# Exploring a nanobody interface with a putative pre-16S rRNA nuclease

The target is the putative pre-16S rRNA nuclease of Caldanaerobacter subterraneus subsp. tengcongensis.

Target sequence: MRVLGLDVGDKTIGVAISDVSSTIAQGITTIRRKSFVEDVKAIEEIVKKYSVEKVVVGLPKNMNGSIGPQGEKVIKFGEKLREVLRIPVVFWDERLTTLQAERFLIEGVDMSRGKRKKVIDKLAATIILQSYLDSQKNS

Starting nanobody, numbered sequentially along its chain: EVQLVESGGGLVQAGGSLRLSCVASGIPISKVLVAWYRQPPGNERDWVATILGDHTVYADSVKGRFTVSRDNAKNTLYLQMNSLEPEDTATYYCWDDEHQIWGQGTLVTVSS

Backbone model:
């Protein structure tokens, strides 16, 4: 199944997609936010284009695990997206995403610390989706 | 086995109140994201509210009238519905995000 990963920010939505076997995530675009209706339409077009069967939404939390104003906005967005898309939408904790992303980059790619930080910042949606996909491979 | 069982639905007059329950088994409701949805007759499911930990987020259509609470000892989620309107008539479902499961639903009918 092909899975879509979203990093929902105030001004942009980062978008990543999986292969058909739900194994490897890759970033595909960044949506500049306009309105909820327009943002959802852009996501619907991607879902149709790639025959996406599930959406993973990164859920930002404070360091102590609580939900702040950004997390509230993301929950509202993801829940309304679930209404519109009619496919599964899953929230995924972004705090675990950073740790798993660092392991992925260290194990798979040899990269300077400065360049690694830049790659992590640019790949937020990919990191969210890859962390989710890896969690689903347990036995 | 993971299950969600809703109860507390029924017939109520407009302006009235009703409290729904969602009893979970096989999952500890205290640390998972759980939501209330509703399906009006002949329509699709609409989001009502979501709870994670002690934090609750409401759909605009119910904010100020509906309150979600949780009893962790009973592994139960509640939906207190006040100032009910005929437009609130629906089958109400609870939803567990981690396992992607629905309960069976409980019907609420609000008469004018």
């Amino acid at each position: 199944m092909r899975v879509l990963g979203l990093d929902v920010g105030d001004k942009t939505i980062g978008v990543a997609i999986s292969d058909v076997s739900s194994t490897i995530a890759q970033g595909i675009t960044t949506i500049r936010r306009k309105s909820f209706v327009e943002d959802v339409k852009a996501i619907e077009e991607i879902v149709k284009k790639y025959s996406v069967e599930k959406v993973v939404v990164g859920l930002p939390k404070n360091m102590n695990g609580s939900i702040g104003p950004q997390g509230e906005k993301v929950i509202k967005f993801g829940e309304k997206l679930r209404e519109v898309l009619r496919i599964p939408v899953v929230f995924w904790d972004e705090r675990l995403t950073t740790l798993q992303a660092e392991r992925f980059l260290i194990e798979g790619v040899d990269m300077s610390r400065g360049k690694r930080k830049k790659v992590i910042d640019k790949l937020a949606a990919t990191i969210i989706l890859q962390s989710y996909l890896d969690s689903q491979k347990n036995s | 086995e993971v299950q969600l069982v809703e109860s507390g639905g029924g017939l109520v007059q407009a302006g009235g109140s009703l409290r729904l329950s969602c009893v979970a088994s096989g999952i500890p409701i205290s640390k998972v994201l759980v939501a209330w949805y509703r399906q009006p007759p002949g329509n699709e499911r609409d989001w009502v509210a979501t709870i994670l930990g002690d934090h609750t987020v409401y759909a605009d259509s119910v904010k100020g009238r509906f309150t979600v609470s949780r009893d962790n000892a009973k592994n139960t989620l509640y939906l207190q519905m006040n100032s009910l309107e005929p437009e609130d008539t629906a089958t109400y479902y609870c939803w567990d995000d981690e396992h992607q499961i629905w309960g069976q639903g409980t019907l609420v009918t609000v008469s004018s």

All structures here are generated by a model, and the effects on binding are computed from them rather than measured.

## CDR2 and CDR3

Q: What does T50W, in the binder's CDR2, do to the starting design?

A: The modelled interface deteriorates sharply. In the parent, T50 rests against target I75 and hydrogen-bonds to target E79, both in a helix. With tryptophan, the model cannot place the binder reliably, probably because the hydroxyl is gone and the large ring lacks room.

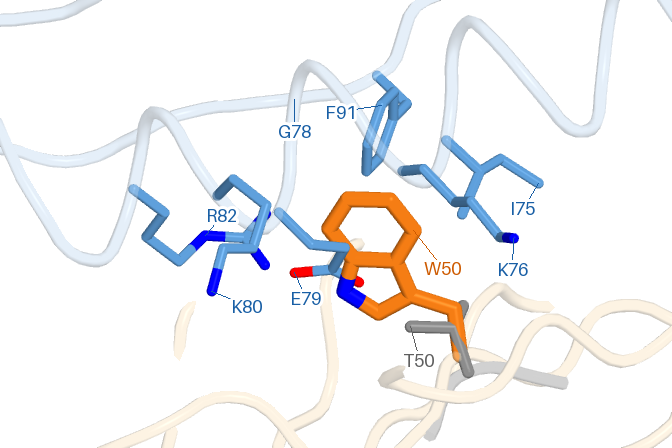
T50W laid onto the parent's pose near target I75 and E79, with the old side chain gray, the new one orange and target residues blue. The close-ups each come from a single predicted structure, whose polar contacts are dashed; the text counts only contacts that most of the models share.

Q: How does the design fare with H99N, in CDR3?

A: The predicted effect is positive, and this design becomes the parent. Neither histidine nor asparagine touches the target consistently, so the contacts do not explain the gain.

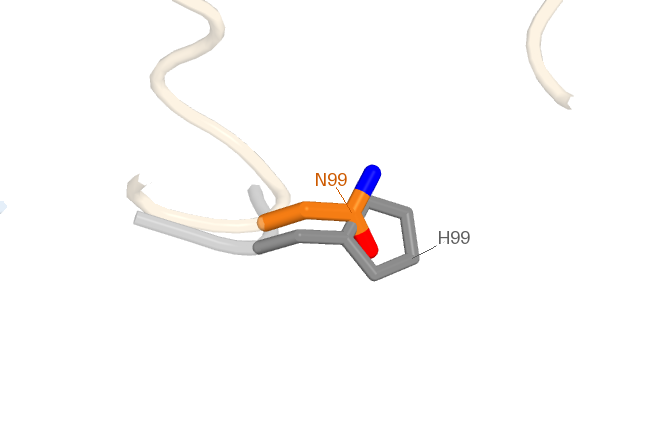
H99N, with no target residue near enough to draw.

Q: Back in CDR2, what comes of H55L?

A: It is predicted to be very damaging and is dropped. Binder H55 lies against I67 in a target loop, whereas the leucine design finds no convincing position. Leucine might seem a natural partner for isoleucine, but target E72 is also nearby, so the site may prefer some polarity.

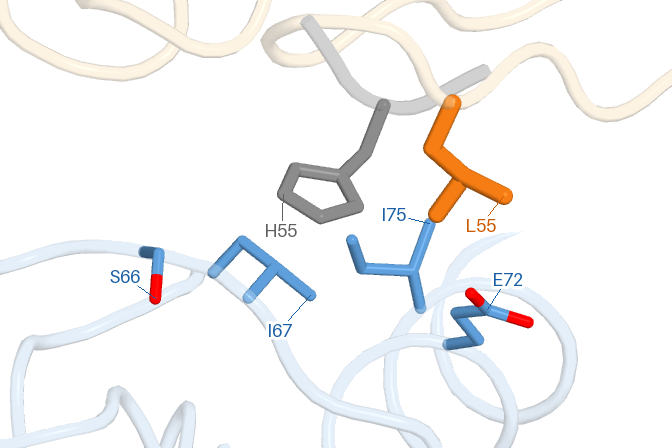
H55L beside target S66, I67, E72 and I75.

Q: What if T50N in CDR2 is combined with D97K in CDR3?

A: By the model, this design is far less likely to bind, and the parent stays. Binder T50 contacts target I75 and E79, while binder D97 forms a salt bridge with target R82 and a hydrogen bond to the backbone of target F91. The double mutant has no dependable placement. Lysine could repel R82, but the two mutations cannot be judged separately.

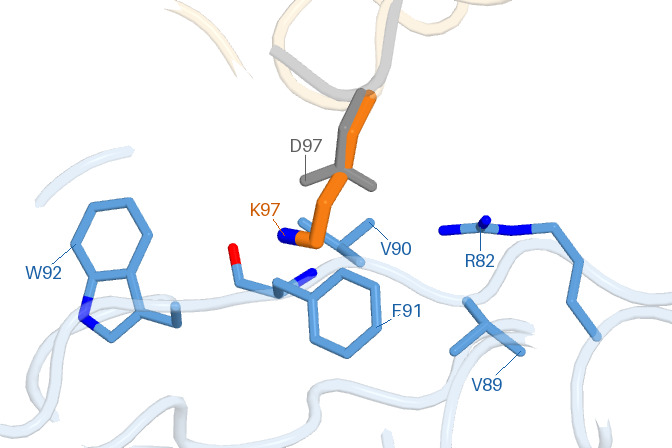
D97K overlaid on the parent's pose, near target R82 and F91.

## CDR1

Q: What is the effect of L33R, in CDR1?

A: The predicted effect is strongly negative. Binder L33 makes a hydrophobic contact with F91 on a target strand, and with arginine the binding arrangement becomes uncertain. A long, charged side chain plausibly fits this nonpolar spot poorly.

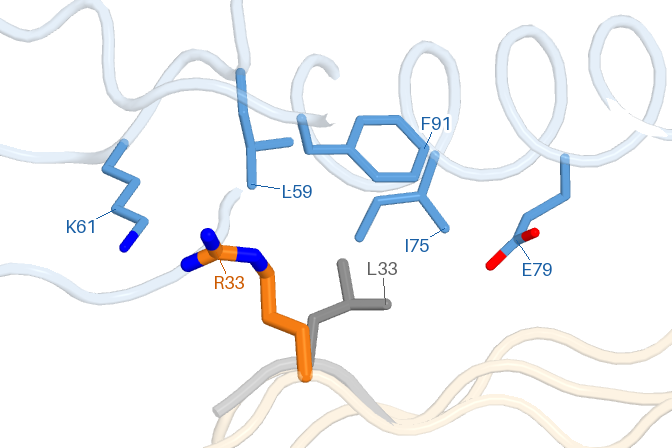
L33R laid onto the parent's pose among target L59, K61, I75 and F91.

Q: And A35Y, two residues along?

A: This mutation is predicted to be highly harmful. Binder A35 only grazes target E79, and the tyrosine design does not settle into a clear complex. The light contact may mark a gap much too small for an aromatic ring.

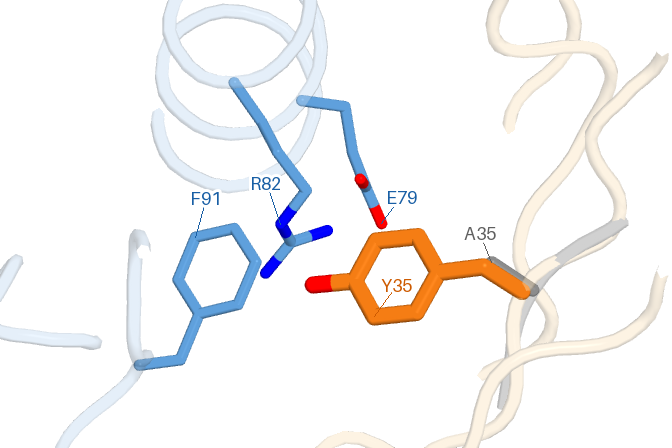
A35Y superimposed on the parent's pose, with target E79, R82 and F91.

## Facing the target's strand and loop

Q: What happens with D97L alone, in CDR3?

A: The modelled interface deteriorates greatly. Leucine is close to aspartate in size, but its side chain can neither pair with target R82 nor hydrogen-bond to the backbone of target F91. Losing that polar anchoring may be why no reliable complex emerges.

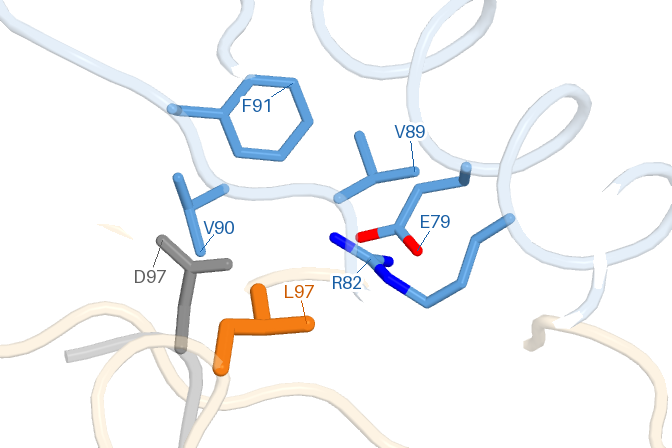
D97L near target R82, V89, V90 and F91.

Q: How does H55T, in CDR2, compare with the parent?

A: It is predicted to be advantageous and joins H99N in the new parent. Where histidine touches target I67, threonine touches both I67 and E72. Its methyl and hydroxyl groups may suit this boundary between a hydrophobic residue and an acidic one.

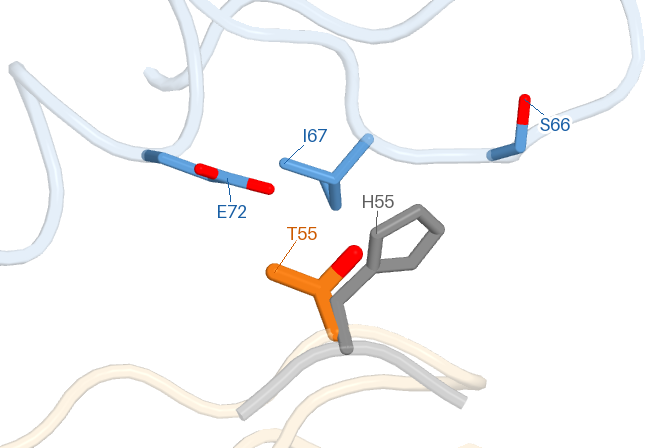
H55T next to target S66, I67 and E72.

Q: What follows from T55E at the same position?

A: The design is much less likely to bind, by the model, so threonine stays. Its contacts with target I67 and E72 give way to an uncertain placement. Glutamate would bring a negative charge close to E72, making repulsion a reasonable explanation.

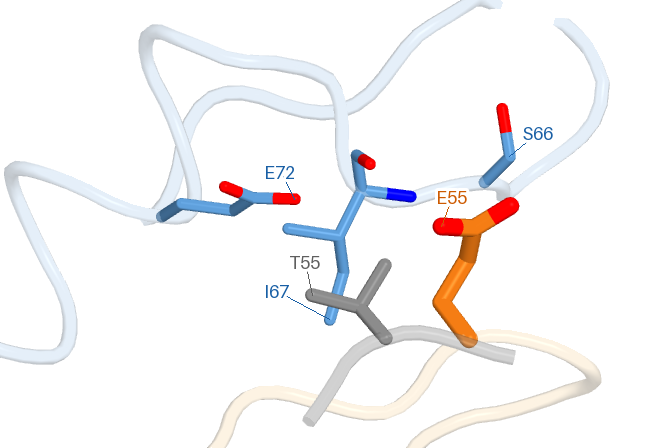
T55E with target S66, I67 and E72.

## Around target E79

Q: What does A35S do in CDR1?

A: The modelled interface improves, and the mutation is carried forward. Alanine merely brushes target E79, while serine hydrogen-bonds to it. A small hydroxyl-bearing residue seems to fit where tyrosine does not. The gain comes even though the salt bridge between binder E44 and target R86 is lost.

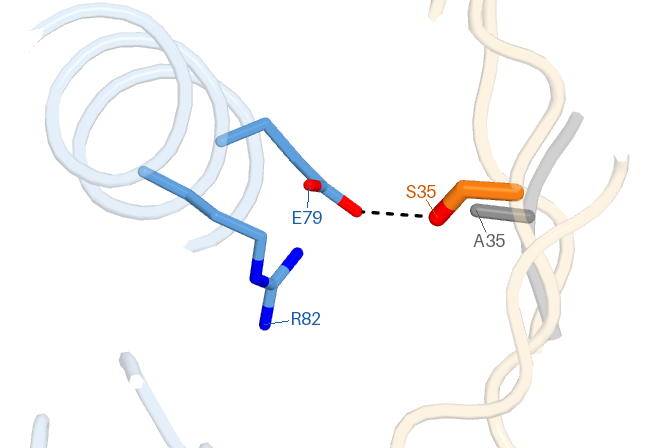
A35S beside target E79 and R82.

Q: What about T50S and L52K together, both in CDR2?

A: The pair is predicted to be severely damaging and is not kept. In the parent, T50 meets target I75 and E79, and L52 leans on target I67. The new design cannot be positioned with confidence. Serine keeps a hydroxyl but loses a methyl, and lysine puts charge beside a hydrophobic partner. Either or both could be responsible.

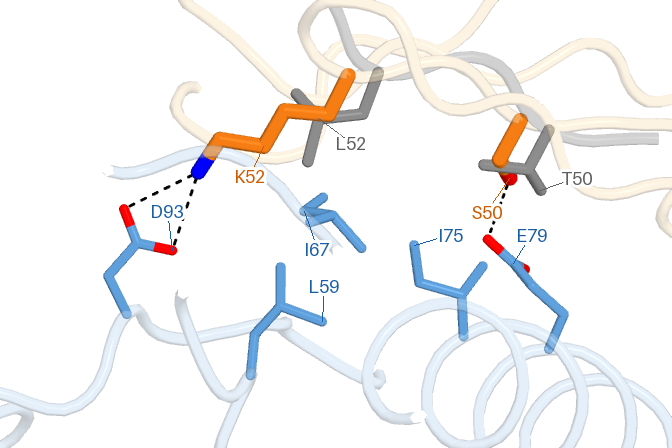
L52K and T50S among target I67, I75, E79 and D93.

## Along the target's strand and helix

Q: How does the design respond to D97F, in CDR3?

A: The predicted effect is negative, and large. Binder D97 touches target F91, bonds to its backbone and pairs with target R82, whereas phenylalanine yields no well-defined complex. An aromatic neighbor for F91 apparently cannot replace a small polar group.

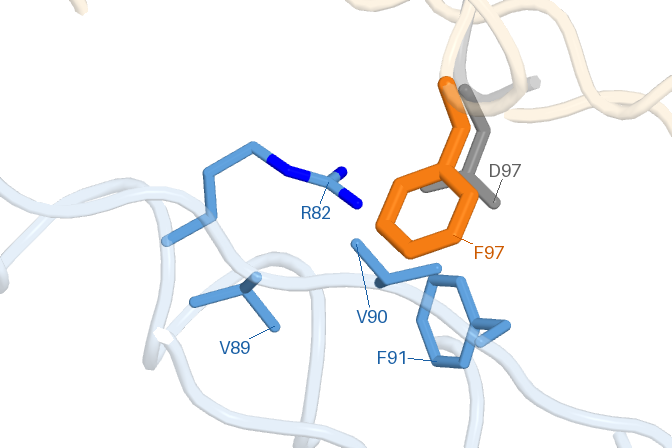
D97F laid onto the parent's pose, near target R82, V90 and F91.

Q: What is the result of L33Y, in CDR1?

A: The modelled interface deteriorates markedly, and leucine remains. No trustworthy arrangement replaces its contact with target F91. Tyrosine and arginine are both larger and more polar than leucine, which suggests that this site prefers a modest aliphatic side chain.

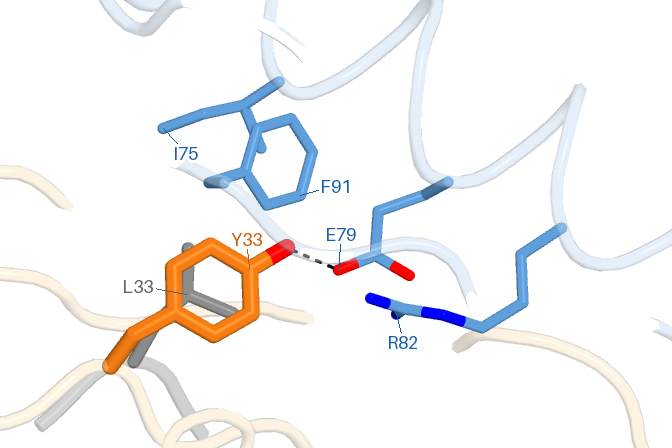
L33Y with target I75, E79, R82 and F91.

Q: Suppose V57Y in CDR2 comes with Q100V in CDR3?

A: Together they are predicted to be very harmful, and the parent stands. Binder V57 nestles against target E72, I75 and K76. Binder Q100 touches target V90 and hydrogen-bonds to the backbone of target V89. With both changed, the model is unsure where the binder sits. Tyrosine may crowd the helix, and valine's side chain cannot hydrogen-bond, but neither effect is isolated.

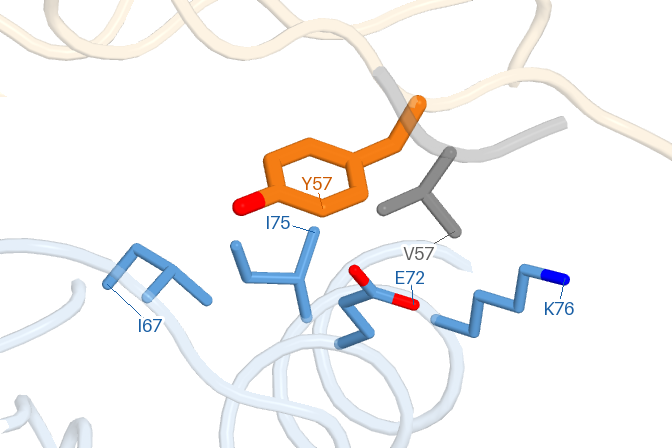
V57Y near target I67, E72, I75 and K76.

Q: What comes of pairing L52V in CDR2 with D97N in CDR3?

A: The combination is predicted to be helpful, and both mutations are kept. Valine preserves leucine's contact with target I67. Asparagine gives up the salt bridge to target R82 but still touches target F91 and hydrogen-bonds to its backbone. Neither mutation can take sole credit, although the leucine and phenylalanine designs, seen alongside this one, suggest that the backbone bond matters more than the charge at 97.

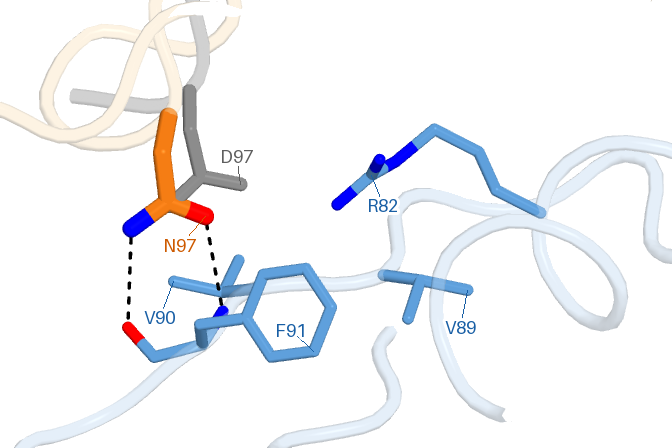
D97N beside target R82, V89, V90 and F91.

## The whole interface

The best design carries A35S, L52V, H55T, D97N and H99N. By the model it is far more likely to bind than the start, and its interface is confidently predicted.

Its sequence: EVQLVESGGGLVQAGGSLRLSCVASGIPISKVLVSWYRQPPGNERDWVATIVGDTTVYADSVKGRFTVSRDNAKNTLYLQMNSLEPEDTATYYCWDNENQIWGQGTLVTVSS

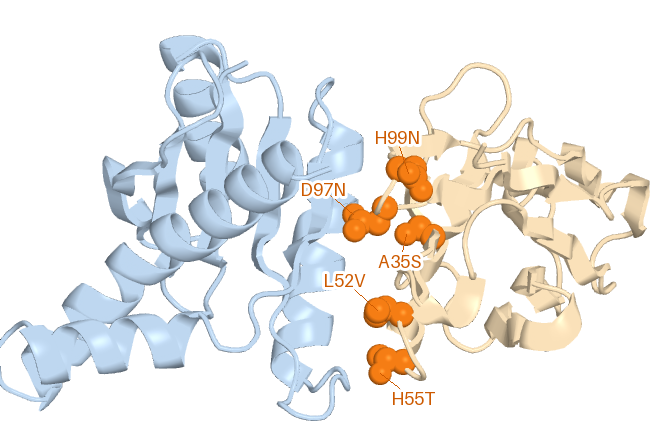
The whole final complex, with the target pale blue, the binder pale orange and side chains that differ from the start as orange spheres.

The predictions favor a binder that surrounds target E79 with hydrogen-bond donors, here S35, Y37 and T50. Compact aliphatic residues cover the hydrophobic spots, with binder L33 on target F91, V52 on I67 and V57 on I75. Small, neutral polar residues suit binder positions 55 and 97: threonine beside target E72, and asparagine at the backbone of target F91.

Several contacts come from residues that are never varied, so their importance is untested. Besides Y37, these include binder W47 and W95 against the helix, binder D60 paired with target K76, and binder E44, whose salt bridge to target R86 is present again in the best design.

The predictions disfavor large aromatics at binder positions 33, 35, 50 and 97, arginine at 33, glutamate at 55, and leucine at 55 or 97. On this surface, they favor modest side chains that keep or add hydrogen bonds.